# Nanobody substitutions against a bacterial four-helix bundle protein

Target, a bacterial four-helix bundle protein: MFRFKKFQVYKDSKEFVKFCENVISKTKINHNKDLTVQIRRAMLSVILNIAEGSGCDTDKEFSRFLEISLRSVYEIVAAFDFAYDINLISELSFKEIENKAEQICKQLNGFRRSLKNKNVQL

Starting nanobody: QVQLVESGGGLVQAGGSLRLSCAASGFIYALILTAWYRQAPGKEREWVAAIFSLRGSKRYADSVKGRFTISRDNAKNTVYLQMNSLKPEDTAVYYCNVVTLDPGFDLVEYWGQGTQVTVSA

The predicted pose of the binder on its target:
Amino acid sequence: MFRFKKFQVYKDSKEFVKFCENVISKTKINHNKDLTVQIRRAMLSVILNIAEGSGCDTDKEFSRFLEISLRSVYEIVAAFDFAYDINLISELSFKEIENKAEQICKQLNGFRRSLKNKNVQL
Amino acid sequence: QVQLVESGGGLVQAGGSLRLSCAASGFIYALILTAWYRQAPGKEREWVAAIFSLRGSKRYADSVKGRFTISRDNAKNTVYLQMNSLKPEDTAVYYCNVVTLDPGFDLVEYWGQGTQVTVSA
Repeated sequence: MFRFKKFQVYKDSKEFVKFCENVISKTKINHNKDLTVQIRRAMLSVILNIAEGSGCDTDKEFSRFLEISLRSVYEIVAAFDFAYDINLISELSFKEIENKAEQICKQLNGFRRSLKNKNVQL
Repeated sequence: QVQLVESGGGLVQAGGSLRLSCAASGFIYALILTAWYRQAPGKEREWVAAIFSLRGSKRYADSVKGRFTISRDNAKNTVYLQMNSLKPEDTAVYYCNVVTLDPGFDLVEYWGQGTQVTVSA
């Protein structure tokens, strides 16, 4: 019934946010309450916008939810970049987050393009 | 542990109305959606309606569009199904389904025990 469970971007986004949670719990980020709350809120936003967008009646609405999900991925990267700048995580950890996030962004953008281009079947 | 309690079922004449409630208790890390399903005797359980948590988007099965309305009261952690213009074919046990993410971001689904709706001709 809930088609979002089958989307590759949904599955990969879940693995991405699980990875982010692991970094939070194993680093000094976990001791910065405000930053942790902000990151986790963005992580949930990535997942929940994909899920709700898939339930919309139109591709235009779906694309709008995917845009919000994409912006939430950018928010996650910015928060981990800040965490790196203030020495809560290593450069290696930040680069790993950034690389994984880039793959999610590519998938979200590709999905959005397919929704706007009615003459292309994916 | 999340527990769901449905209420509001009963016997009603065709053309009548009922309002079902699904009250959730317990800790929910992240709510994705609440849905109603129904199962008539000898039939497979079928989806009826859903409401998503983030922006409140609503979806309905074709058989109930225009007659049923799903809504959510966040303060009471309760979802409602307003059923109008009821037909004998709406007779079923109605189940509440809550779809969540746990702190590990795995999907966890919960089901209520069901409430009987009977629509007489």

The site comprised a largely helical surface and the target's N-terminal Phe2. The nanobody's first binding loop, CDR1, lay against target Phe2, Leu44 and Leu48. CDR2 gathered around target Glu52, forming backbone hydrogen bonds to it. CDR3 placed Phe105 against target Val17, Lys18, Glu21, Met43 and Leu44, and paired acidic side chains with target Lys5 and Lys18.

All structures and binding outcomes here were computed, not measured. Numbering is sequential along each chain and follows no antibody scheme. Each variant was compared with the baseline, the best design up to that point.

## Ser57 to Lys

The binder bearing Ser57 to Lys was predicted to underperform the baseline. Serine had hydrogen-bonded to target Glu52 through both backbone and side chain. Lysine kept the backbone bond, touched target Cys56 and formed a salt bridge with target Glu61, but these gains apparently did not repay the loss of the hydroxyl bond.

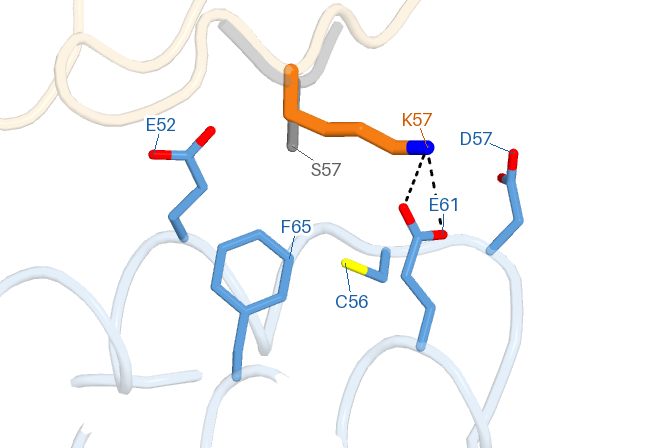
Binder Ser57 to Lys, with the old side chain in gray, the new one in orange, and target residues including Glu52, Cys56 and Glu61 in blue. These views use one predicted model apiece and draw its polar contacts as dashes; the text counts only contacts that most of the models share.

## Phe52 to Thr and Phe105 to Trp

Checked in silico, Phe52 to Thr with Phe105 to Trp looked like a large downgrade. Binder Phe52 had covered target Ala51, Glu52 and Gly55, while Phe105 occupied the patch around target Met43. The variant could not be placed reliably, so its contacts were unknown, and this comparison alone could not separate the substitutions.

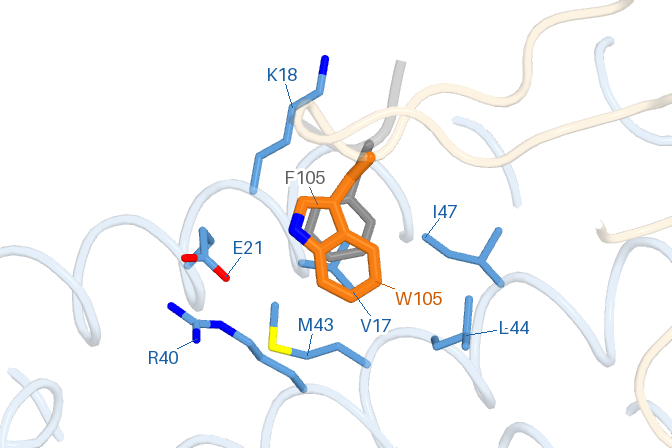
Binder Phe105 to Trp among target Val17, Lys18, Glu21, Met43 and Leu44.

## Phe52 to Asn and Phe105 to Gln

When Phe52 to Asn and Phe105 to Gln were introduced, predicted binding weakened sharply, and no dependable complex emerged. Both aromatic rings had become polar amides, which are costly to withdraw from water and probably suited the nonpolar surfaces around target Ala51 and Met43 poorly.

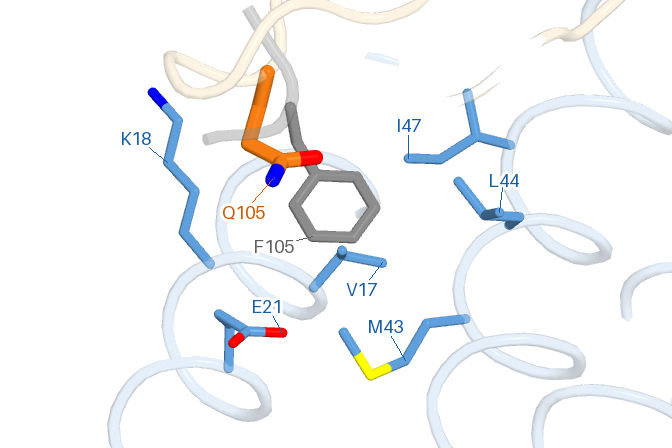
Binder Phe105 to Gln beside target Val17, Glu21, Met43 and Leu44.

## Tyr29 to Leu and Phe52 to Asp

By the model's reckoning, the variant with Tyr29 to Leu and Phe52 to Asp bound far more weakly than the baseline. Its position on the target was uncertain. Binder Tyr29 had only grazed target Leu44, whereas aspartate at 52 would replace a well-packed ring with a negative charge beside target Glu52, a plausible source of repulsion.

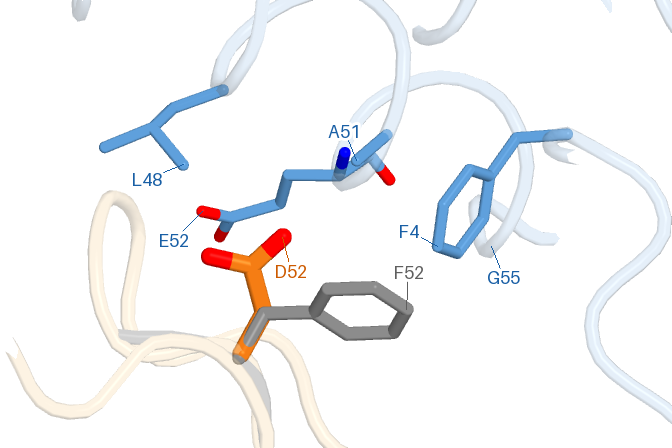
Binder Phe52 to Asp, overlaid on the earlier design's pose, near target Ala51, Glu52 and Gly55.

## Leu101 to Phe

Predicted affinity following Leu101 to Phe turned out lower. Leucine had rested on target Ile47, and phenylalanine additionally reached target Tyr10 and Leu48. Elsewhere, binder Val99 met target Phe2, but binder Glu109 lost its salt bridge to target Lys5. The larger ring may have shifted CDR3 at the expense of that charge pair.

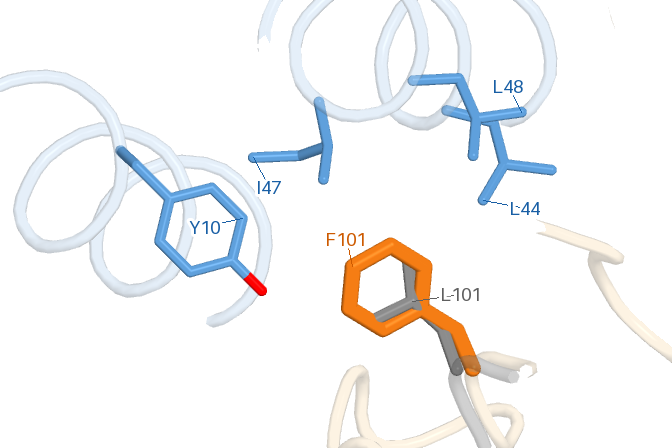
Binder Leu101 to Phe with target Tyr10, Leu44, Ile47 and Leu48.

## Tyr29 to Leu

The binder bearing Tyr29 to Leu alone fell short of the baseline in the prediction. Leucine sat more firmly against target Leu44 than tyrosine had, binder Val99 reached target Phe2, and binder Asp106 gained a salt bridge to target Lys14. These added contacts did not explain the decline.

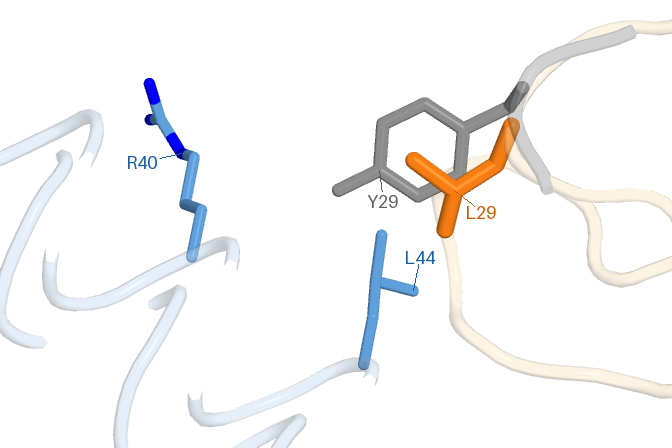
Binder Tyr29 to Leu near target Arg40 and Leu44.

## Ile32 to Val and Ala35 to Phe

Assessed computationally, Ile32 to Val with Ala35 to Phe appeared to be a severe downgrade. Binder Ile32 had leaned on target Leu48, and Ala35 had just brushed target Phe2. No trustworthy arrangement was obtained for the variant. Shortening residue 32 could have loosened the packing, a bulky ring at 35 could have crowded it, or both.

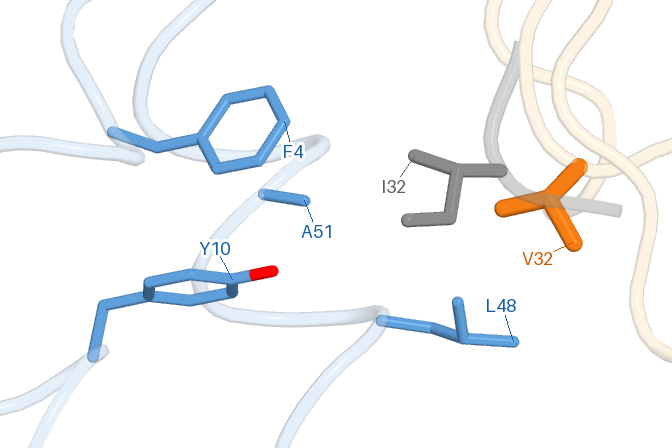
Binder Ile32 to Val, overlaid on the earlier design's pose, with target Phe4, Tyr10, Leu48 and Ala51.

## Asp106 to Asn

When Asp106 to Asn was introduced, modelled binding stayed about the same. A hydrogen bond replaced the salt bridge to target Lys18, and binder Val99 gained contact with target Phe2. A neutral polar partner therefore seemed sufficient for this lysine. The substitution was not retained.

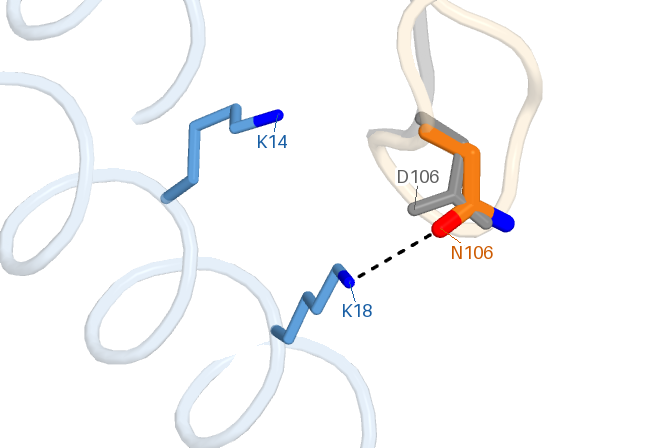
Binder Asp106 to Asn beside target Lys14 and Lys18.

## Leu54 to Tyr and Ser57 to Trp

The model rated the variant with Leu54 to Tyr and Ser57 to Trp a much weaker binder than the baseline, which was still the starting design. Binder Leu54 had fitted against target Leu48 and Asn49, and both original residues had hydrogen-bonded to target Glu52. Two large aromatics may have distorted this CDR2 turn, although no reliable structure was available to confirm it.

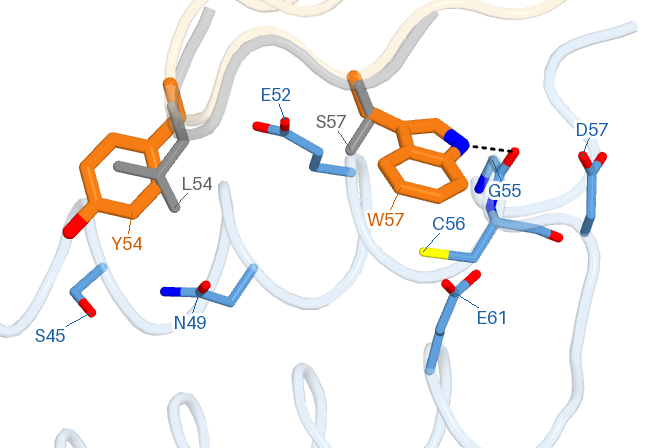
Binder Leu54 to Tyr and Ser57 to Trp around target Asn49, Glu52, Gly55 and Cys56.

## Thr100 to Ser and Phe105 to Trp

The binder bearing Thr100 to Ser and Phe105 to Trp was predicted to outperform the baseline, and both substitutions were carried forward. Tryptophan preserved phenylalanine's packing and added a hydrogen bond to target Glu21, which its indole NH makes possible. Residue 100 had no persistent target contact in either form. The new bond was thus a plausible cause, though an effect of serine on loop shape could not be excluded. The result also suggested that Phe52 to Thr had been the damaging partner in the earlier pairing with Trp105.

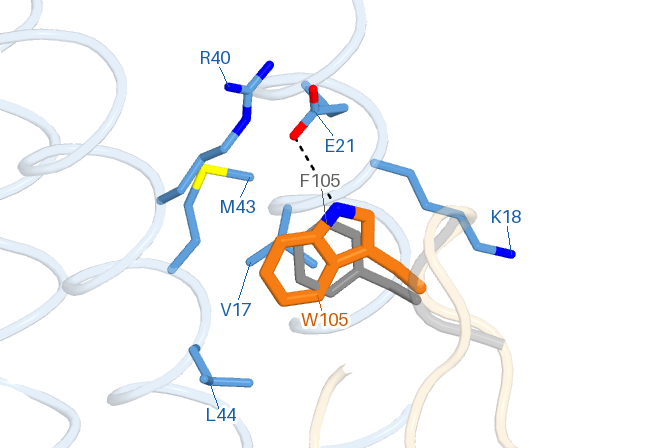
Binder Phe105 to Trp with target Val17, Lys18, Glu21, Met43 and Leu44.

## Ile32 to Leu

Examined in silico, Ile32 to Leu looked like a downgrade. Leucine kept the contact with target Leu48 and extended to target Phe4 and Ala51, but binder Phe52 lost contact with target Gly55. Moving the side-chain branch may have displaced that ring, which shared the surface around target Ala51.

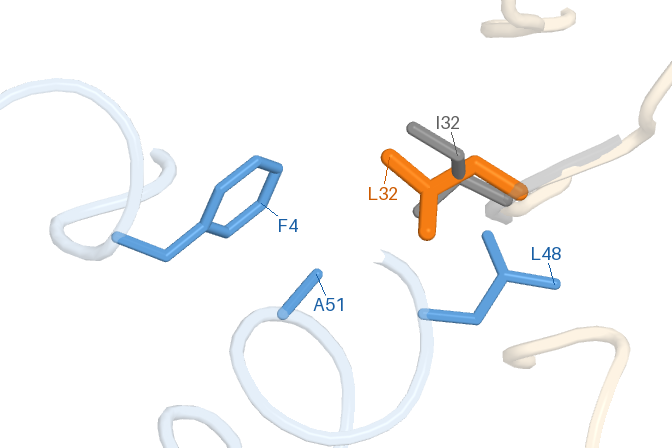
Binder Ile32 to Leu against target Phe4, Leu48 and Ala51.

## Leu107 to Asp

With Leu107 to Asp introduced, predicted binding improved, and this variant became the baseline. Leucine had lain against target Lys5. Aspartate instead contacted target Tyr10, hydrogen-bonded to it and formed a salt bridge with target Lys14, while binder Ala35 settled against target Phe2. A carboxylate appeared to suit this lysine-rich area better than a hydrocarbon, since it could engage both a hydroxyl and a positive charge.

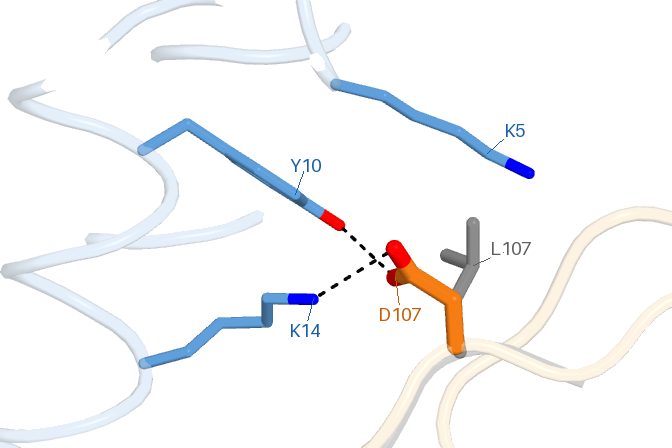
Binder Leu107 to Asp among target Lys5, Tyr10 and Lys14.

## Val99 to Leu

By the model's estimate, the Val99 to Leu variant bound about as well as the baseline. Valine had contacted target Phe2, whereas the longer leucine met target Phe4 and Lys5. One set of packing contacts seemed to compensate for the other, and valine was kept.

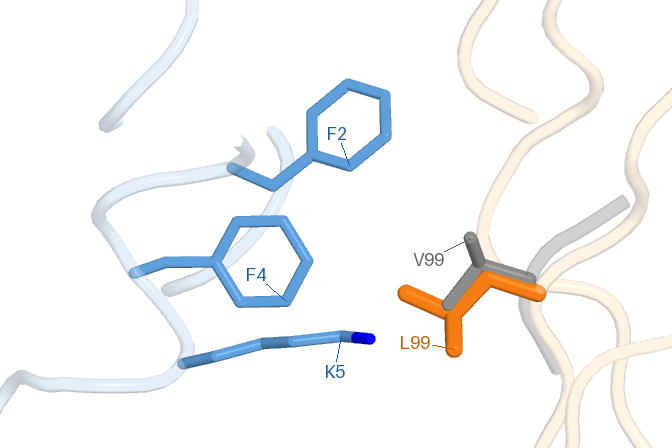
Binder Val99 to Leu near target Phe2, Phe4 and Lys5.

## Tyr29 to Phe and Ser57 to Thr

Computed affinity following Tyr29 to Phe and Ser57 to Thr came out higher, and both entered the baseline. Threonine retained serine's packing and hydrogen bonds with target Glu52, and neither aromatic at 29 engaged the target consistently. Binder Arg59 lost a hydrogen bond to the backbone of target Gly55. The contacts therefore did not account for the gain. Either substitution might have steadied its loop, but neither was tested alone.

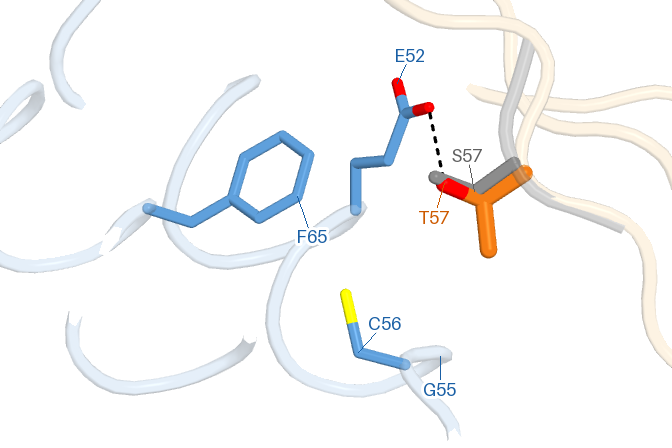
Binder Ser57 to Thr with target Glu52, Gly55, Cys56 and Phe65.

## Thr57 to Tyr and Asp107 to Gln

The binder bearing Thr57 to Tyr and Asp107 to Gln underperformed the baseline in the model. Tyrosine kept the backbone bond to target Glu52 and touched target Cys56 but, like lysine earlier, lost the side-chain bond. Glutamine still hydrogen-bonded to target Tyr10 and reached target Lys5, but gave up the salt bridge to target Lys14. Elsewhere, binder Ala30 gained contact with target Leu44, and Val99 parted from target Phe2. Either lost polar interaction could have contributed to the decline.

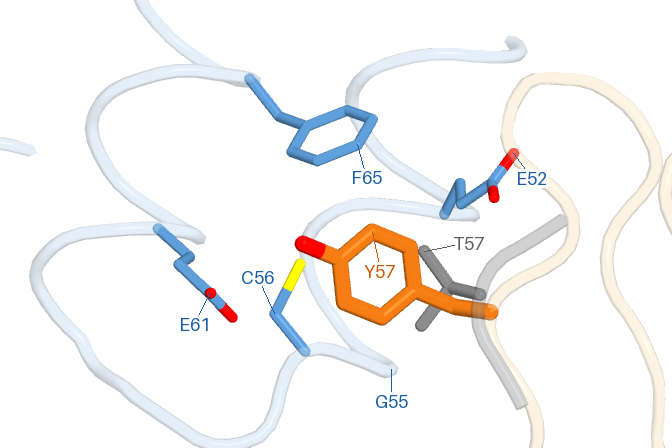
Binder Thr57 to Tyr beside target Glu52, Cys56, Glu61 and Phe65.

## Final design and the target's preferences

The best design combined Tyr29 to Phe, Ser57 to Thr, Thr100 to Ser, Phe105 to Trp and Leu107 to Asp. It was predicted to bind far better than the starting nanobody, with a confidently modelled interface.

Final nanobody: QVQLVESGGGLVQAGGSLRLSCAASGFIFALILTAWYRQAPGKEREWVAAIFSLRGTKRYADSVKGRFTISRDNAKNTVYLQMNSLKPEDTAVYYCNVVSLDPGWDDVEYWGQGTQVTVSA

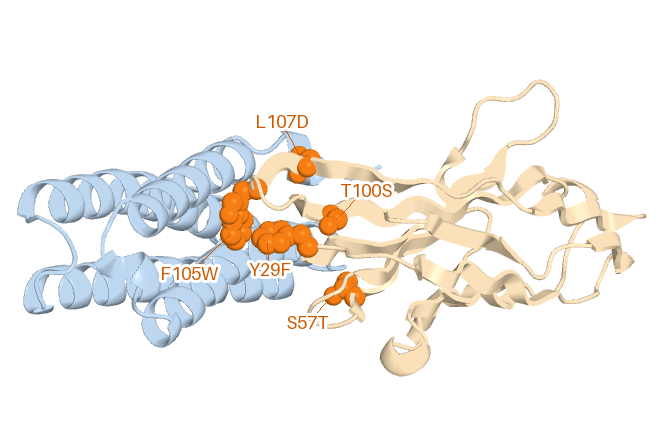
The final complex, with the target in pale blue, the binder in pale orange and the side chains that differ from the start as orange spheres.

The predictions favored aromatic anchors at binder positions 52 and 105: phenylalanine over the small target residues Ala51 and Gly55, and tryptophan on the nonpolar patch beside target Glu21. They also favored a small hydroxyl side chain at 57, joining the CDR2 backbone around target Glu52, and aspartate at 107, facing target Tyr10 and Lys14. Binder Glu109 and Arg59 supplied further salt bridges, to target Lys5 and Asp57 respectively. Position 106 tolerated a neutral amide, and position 99 a longer aliphatic chain.

The predictions disfavored long or bulky residues at 57, leucine at 29 or 32, and phenylalanine at 101. Every variant lacking Phe52 fared far worse, although each carried a second substitution. Extra packing alone was a poor guide, since several variants touched more of the target, lost an existing interaction and were predicted to bind more weakly.